Designing an antibody Fv against a putative transcriptional regulator from Caldibacillus debilis

Target sequence: MGMGSRLRALRKENGWTIEITAQKLKLGISTYAGYEEERRTPSVPVLIKLSQLFGVSTDYLLGLTKERDIKRLEYDVSLYLTKSGLHWDGVPLTEEELRPIRNVLKLIAERKSRHL

Starting Fv, numbered sequentially along each chain: VH: EVQLQESGPSLVKPSQTLSLTCSVTGDSITRRLWSWIRKFPGNKLEYMGYITYDGSASYHPSLKSRISITRDTSKNQYYLQLNSVTTEDTATYYCASFDSDVWGAGTTVTVSS VL: DIVLTQSPATLSVTPGDSVSLSCRASQSVDDDLHWYQQKSHESPRLLIKYANELESGIPSRFSGSGSGTDFTLSINSVETEDFGMYFCQQDGTNPSTFGGGTKLEIK

Every structure and binding outcome here comes from computation rather than experiment.

Does predicted binding go down with heavy-chain R to H at position 32, heavy-chain D to V at position 101 and light-chain D to V at position 91? Yes, it does. H32 trades an unfavorable closeness to target R39 for a hydrogen bond with target E37. However, V101 cannot keep the salt bridge to R39, and V91 loses a side-chain hydrogen bond to target S30. The losses may outweigh the gain. The starting design remains the template, the best so far, on which the next variant is built.

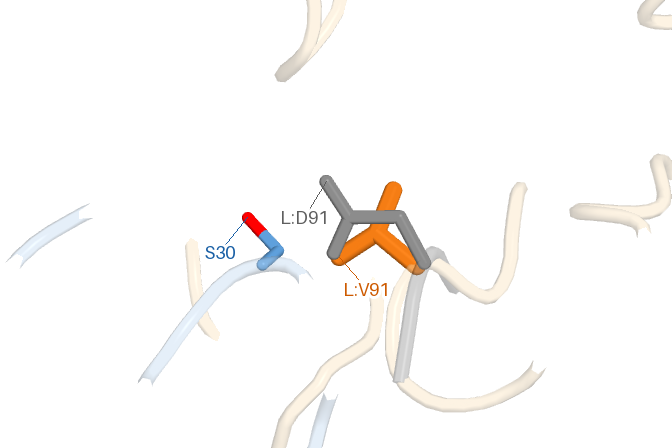
Light-chain D to V at position 91 beside target S30, with the old side chain gray, the new one orange and target residues blue. Each close-up shows one of several predicted models, with close polar atoms joined by dashes; the text follows the consensus of the predictions, so the two can differ.

How do heavy-chain R to P at position 32 and light-chain D to N at position 91 change binding? They erode predicted binding severely. No reliable complex emerges, so contacts cannot explain why. Proline could distort heavy-chain CDR1, but its effect is not isolated.

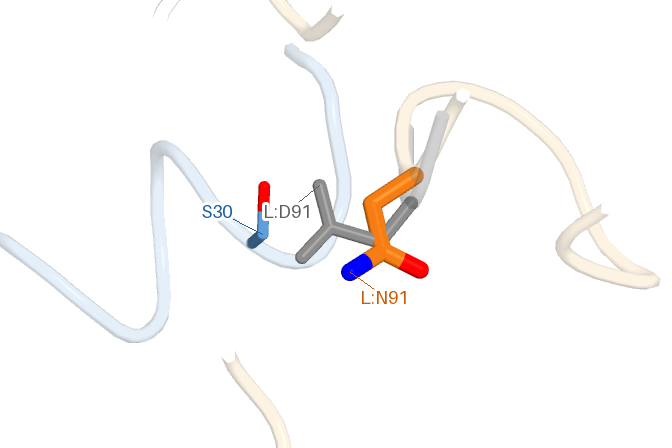
Light-chain D to N at position 91, with target S30.

Do heavy-chain Y to F at position 53 and light-chain D to L at position 91 damage binding? They don't; predicted binding improves. F53, in CDR2, gives up a hydrogen bond to target R8 but now rests against target E36 and E37 as well as R8. L91, in CDR3, keeps the backbone hydrogen bond and packing with target S30. Heavy-chain R32 also gains a salt bridge to E37. Broader packing may repay the lost hydrogen bonds, though neither replacement can take sole credit. This variant becomes the template.

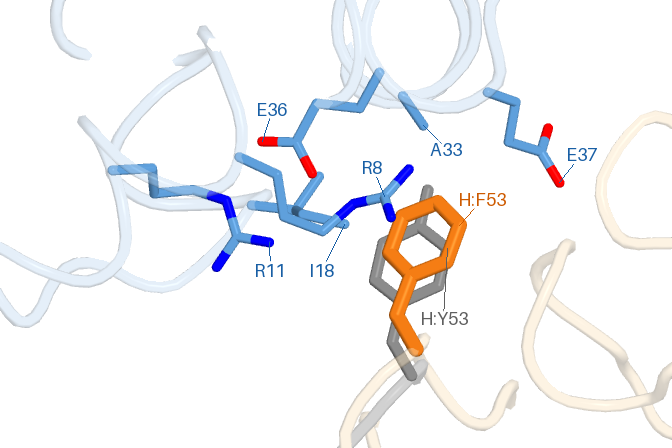
Heavy-chain Y to F at position 53, with target R8, E36, E37 and nearby residues.

Does a variant with Y to N at position 50 of both chains outperform the template? No, it is predicted to underperform badly, and its placement on the target is uncertain. In the template, heavy-chain Y50 hydrogen-bonds to target E19, while light-chain Y50 lies against target S30 and R40 and bonds to the S30 backbone. Asparagine probably lacks the reach and surface for one or both roles.

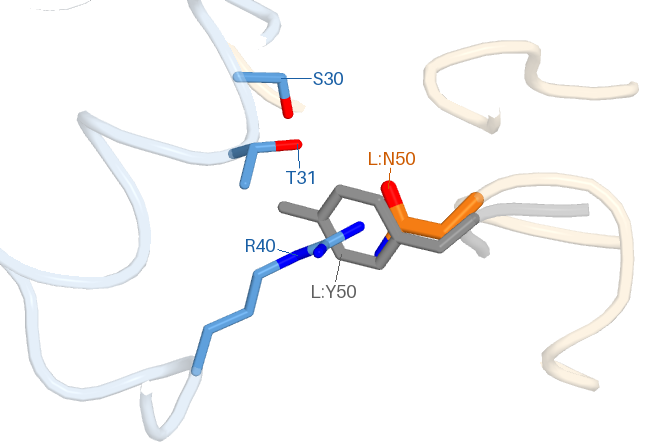
Light-chain Y to N at position 50, with target S30, T31 and R40.

Compared with the template, do heavy-chain R to H at position 32 and light-chain D to A at position 32 improve binding? No, predicted binding declines sharply, leaving no dependable model of the complex. Alanine cannot form aspartate's hydrogen bond to target S30, and histidine is a poor substitute in arginine's salt bridge to target E37. Either could contribute.

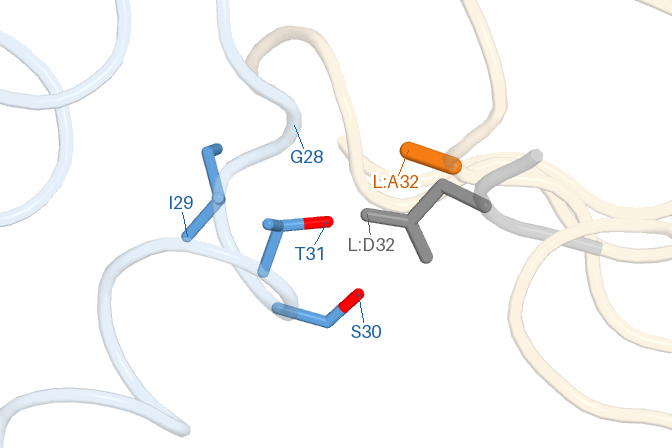
Light-chain D to A at position 32, with target G28, I29, S30 and T31.

Do heavy-chain R to K at position 31, S to G at position 100 and D to E at position 101 reduce binding? No, they increase predicted binding. Positions 31 and 100 make no lasting contact before or after, and E101 preserves the salt bridge to target R39. Light-chain D32 and Y50 gain contacts with target T31, while heavy-chain R32 loses its bridge to target E37. A subtle shift in fit is possible, but the contacts single out no cause. All three replacements enter the template.

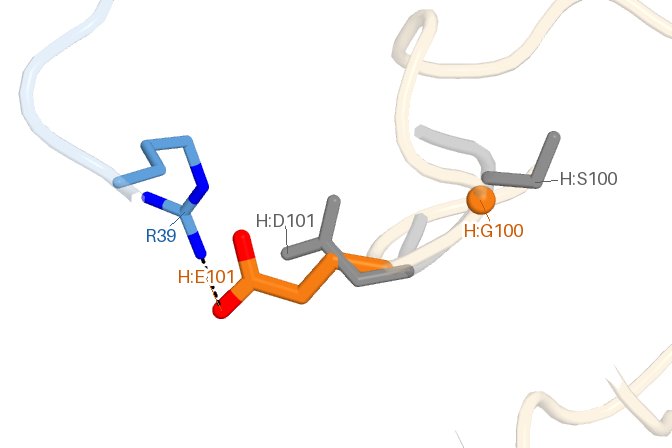
Heavy-chain D to E at position 101 and S to G at position 100, with target R39.

Does binding go down after heavy-chain D to E at position 99? Yes, the prediction is for weaker binding. D99, in CDR3, presses against target R39 and forms a salt bridge with it. E99 loses both contacts yet stays near the negative charge of target E37. The charge is unchanged, so the longer side chain seems to put it in the wrong place.

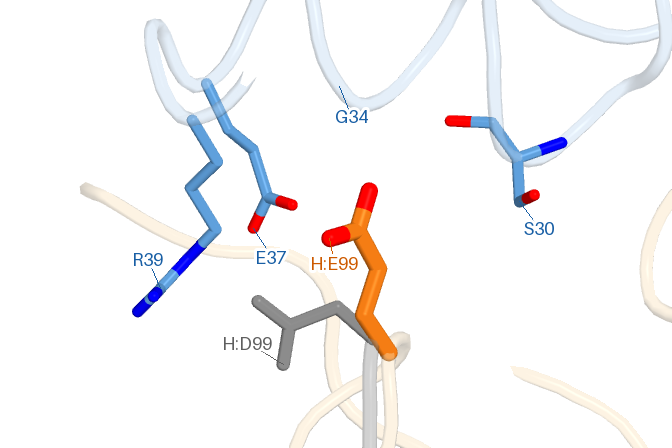
Heavy-chain D to E at position 99, with target S30, G34, E37 and R39.

What happens to binding with heavy-chain L to D at position 33, F to Q at position 98 and D to S at position 99? Predicted binding erodes heavily, and no trustworthy bound arrangement is found. In the template, L33 nestles against target I18 and E37, F98 covers target S30 and A33, and D99 pairs with target R39. Making two greasy side chains polar, placing an acid near E37 and removing R39's partner could all hurt.

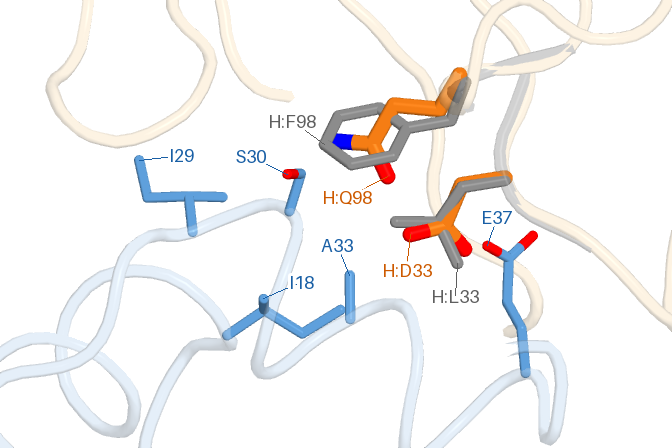
Heavy-chain L to D at position 33 and F to Q at position 98, laid onto the earlier design's pose, with target I18, S30, A33 and E37.

Does light-chain D to S at position 31 damage binding? It doesn't; predicted binding improves. This CDR1 position loses its salt bridge to target R40, and serine makes no persistent contact. Nearby, light-chain D32 gains packing on target G28 but loses a bond to the target S30 backbone, while light-chain L91 gains another hydrogen bond to S30. Light-chain E53 still pairs with R40, so the second acid may be dispensable, and removing it may help the loop settle. S31 joins the template.

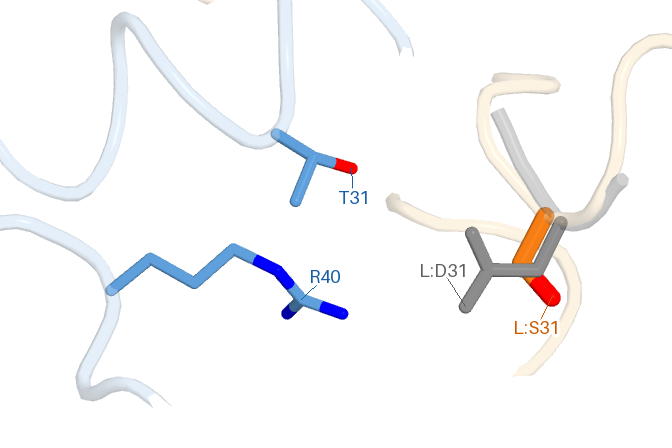
Light-chain D to S at position 31, with target T31 and R40.

Does the variant with light-chain D to N at position 32 outperform the template? No, it underperforms in the prediction. Asparagine keeps the same packing on target G28 and hydrogen bonds to target S30 and T31, although heavy-chain D99 no longer lies against target R39. The local contacts don't explain the decline; a charged carboxylate may simply accept these bonds more strongly than an amide.

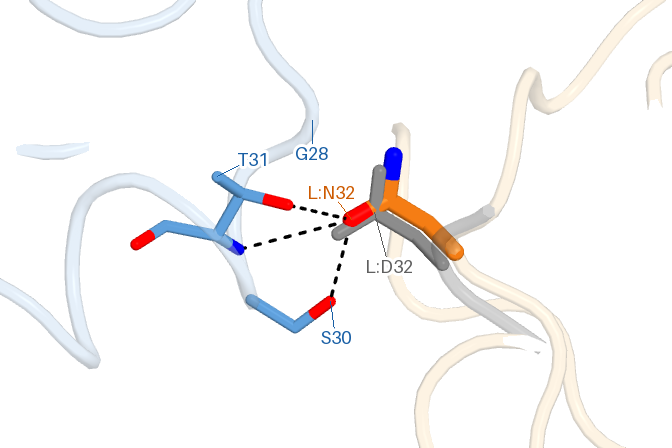
Light-chain D to N at position 32, with target G28, S30 and T31.

Is binding better than the template's with heavy-chain S to D at position 58 and light-chain Y to S at position 50? No, predicted binding declines steeply. Position 58 swaps a hydrogen bond to target E19 for a like charge beside it, and heavy-chain Y50 also loses its bond to E19. Light-chain S50 bonds to target R40 but gives up the ring's packing on target S30, T31 and R40 and its bond to the S30 backbone. Repulsion and lost surface are both plausible causes.

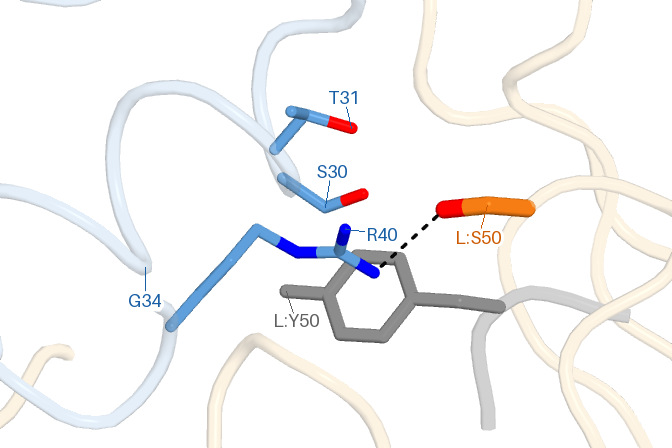
Light-chain Y to S at position 50, with target S30, T31, G34 and R40.

Do heavy-chain S to R at position 58, heavy-chain F to W at position 98 and light-chain Y to F at position 50 reduce binding? Yes, they greatly reduce predicted binding. Despite its opposite charge, R58 does not pair with target E19 and only grazes target T17. W98 extends its packing to target I29. F50 keeps the ring contacts but has no hydroxyl for the target S30 backbone. The two missing hydrogen bonds may matter more than the added bulk helps.

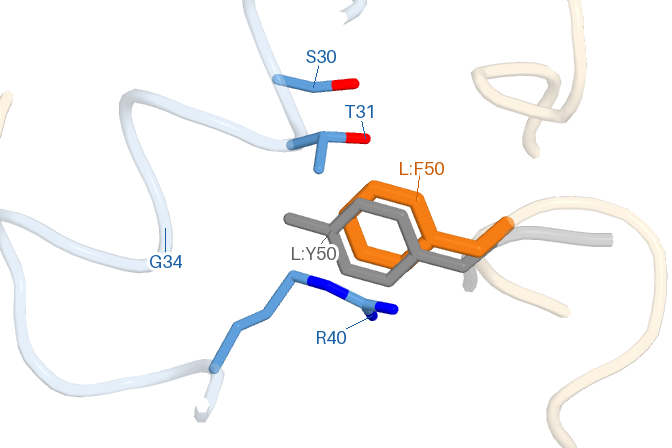
Light-chain Y to F at position 50, with target S30, T31, G34 and R40.

Does binding go down with light-chain D to L at position 30 and D to E at position 32? Yes, it is predicted to fall. D30 only brushes target K26, whereas L30 sits against target L27. E32 retains the bonds to target S30 and T31 and adds one to the S30 backbone. Heavy-chain D99 loses its packing on target R39, but otherwise the contacts offer little explanation.

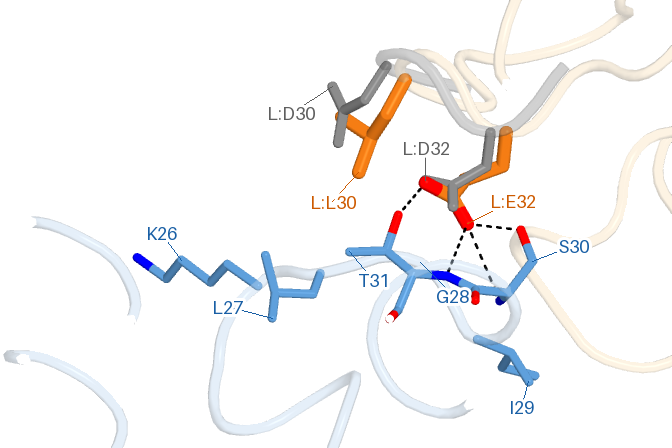
Light-chain D to E at position 32 and D to L at position 30, with target K26 through T31.

How is binding affected by light-chain Y to V at position 50 and G to L at position 92? Predicted binding erodes substantially. V50 reaches only target R40, abandoning target S30 and T31. G92 forms a backbone-to-backbone hydrogen bond with target I29, but L92 merely skims that loop region, and the bond passes to light-chain L91. Light-chain D32 also loses its bonds to T31. Valine may be too small, and leucine may crowd a close backbone approach.

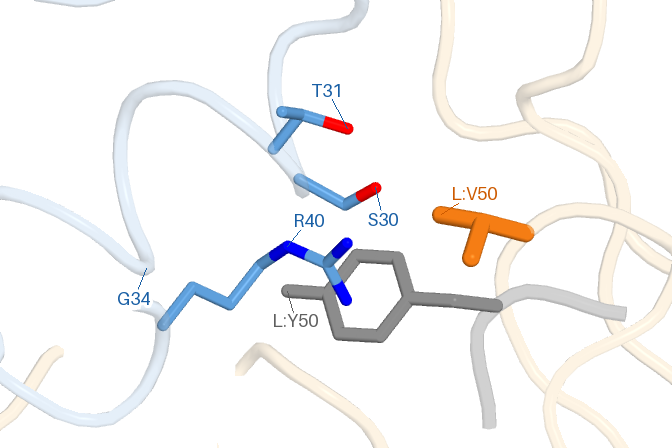
Light-chain Y to V at position 50, with target S30, T31, G34 and R40.

Do heavy-chain R to I at position 32, light-chain D to W at position 30 and light-chain Y to P at position 50 damage binding? They do; predicted binding suffers greatly. I32 contacts target E37 instead of R39, and W30 spreads over target K26, L27 and G28, bonding to the K26 backbone. P50, however, retains only the contact with target R40. Heavy-chain Y50 and S58 lose their bonds to target E19, and heavy-chain D54 its salt bridge to target K12. New contacts at the edge apparently cannot offset these losses.

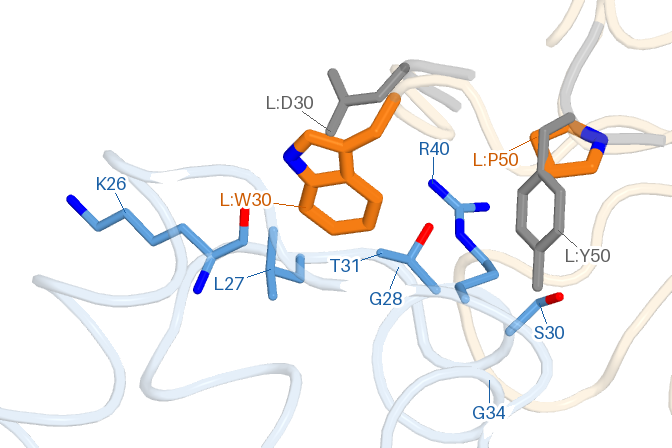
Light-chain Y to P at position 50 and D to W at position 30, with target K26, L27, G28, S30, T31 and R40.

Does the variant with heavy-chain D to P at position 54 and F to N at position 98 outperform the template? No, it is predicted to do far worse, with no credible docked structure. Proline cannot maintain the salt bridge to target K12, and asparagine lacks the ring that covers target S30 and A33. Their separate effects are unknown.

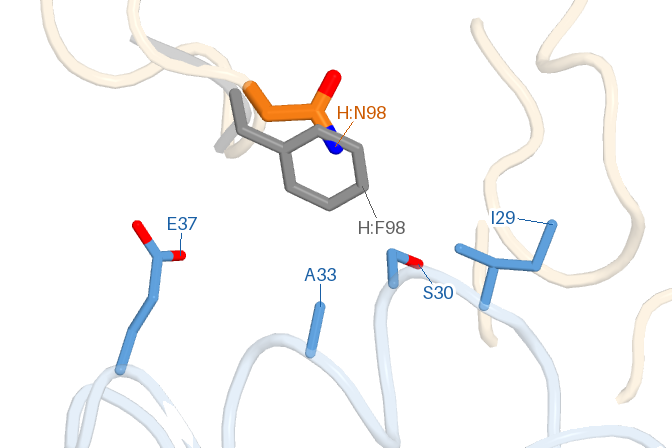
Heavy-chain F to N at position 98, laid onto the earlier design's pose, with target I29, S30, A33 and E37.

Compared with the template, does light-chain D to T at position 32 improve binding? No, predicted binding declines. Threonine makes only glancing contact with target G28, S30 and T31, losing aspartate's hydrogen bonds, and light-chain H34 loses its bond to S30. A neutral, branched side chain seems poorly suited to reaching these hydroxyl and backbone groups.

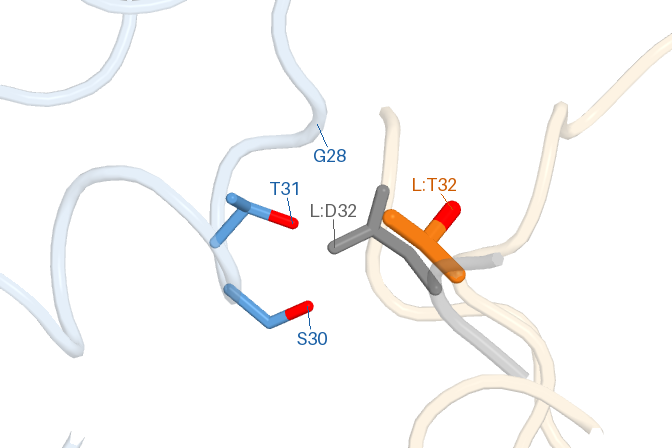
Light-chain D to T at position 32, with target G28, S30 and T31.

The best design overall carries heavy-chain K31, F53, G100 and E101 with light-chain S31 and L91. It is predicted to bind far better than the start, with a confidently modelled interface.

Its sequence: VH: EVQLQESGPSLVKPSQTLSLTCSVTGDSITKRLWSWIRKFPGNKLEYMGYITFDGSASYHPSLKSRISITRDTSKNQYYLQLNSVTTEDTATYYCASFDGEVWGAGTTVTVSS VL: DIVLTQSPATLSVTPGDSVSLSCRASQSVDSDLHWYQQKSHESPRLLIKYANELESGIPSRFSGSGSGTDFTLSINSVETEDFGMYFCQQLGTNPSTFGGGTKLEIK

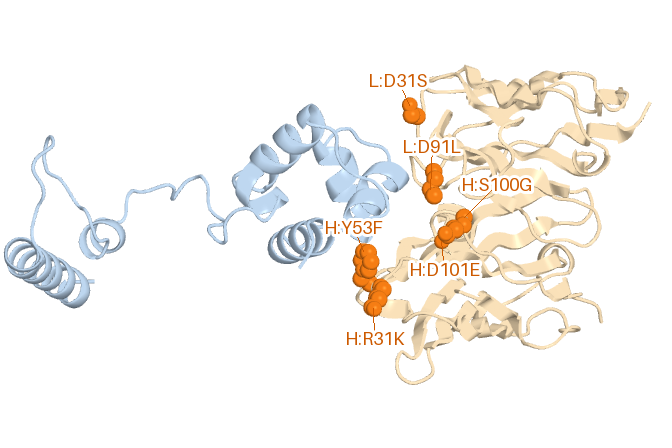
The whole final complex, with the target pale blue, the binder pale orange and side chains that differ from the start as orange spheres.

What does this target want from a binder? Around target G28 to T31, the predictions favor aspartate at light-chain 32, where asparagine and threonine each do worse, and tyrosine at light-chain 50, offering both a ring and a hydroxyl. Light-chain L91 and G92 supply close backbone hydrogen bonds. Target R39 suits a short acid at heavy-chain 99, supported by another acid at 101. Target R40 pairs with light-chain E53, and serine is favored over a further acid at light-chain 31.

On the target's helices, the favored design places hydrophobic heavy-chain L33, F53 and F98 against I18, A33, E36 and E37. Heavy-chain Y50 and S58 donate hydrogen bonds to target E19, and heavy-chain D54 meets target K12. The predictions argue against losing light-chain Y50, putting acids beside target E19 or E37, making the hydrophobic positions polar, and introducing prolines into the contact loops, although these warnings rest on variants with several replacements at once.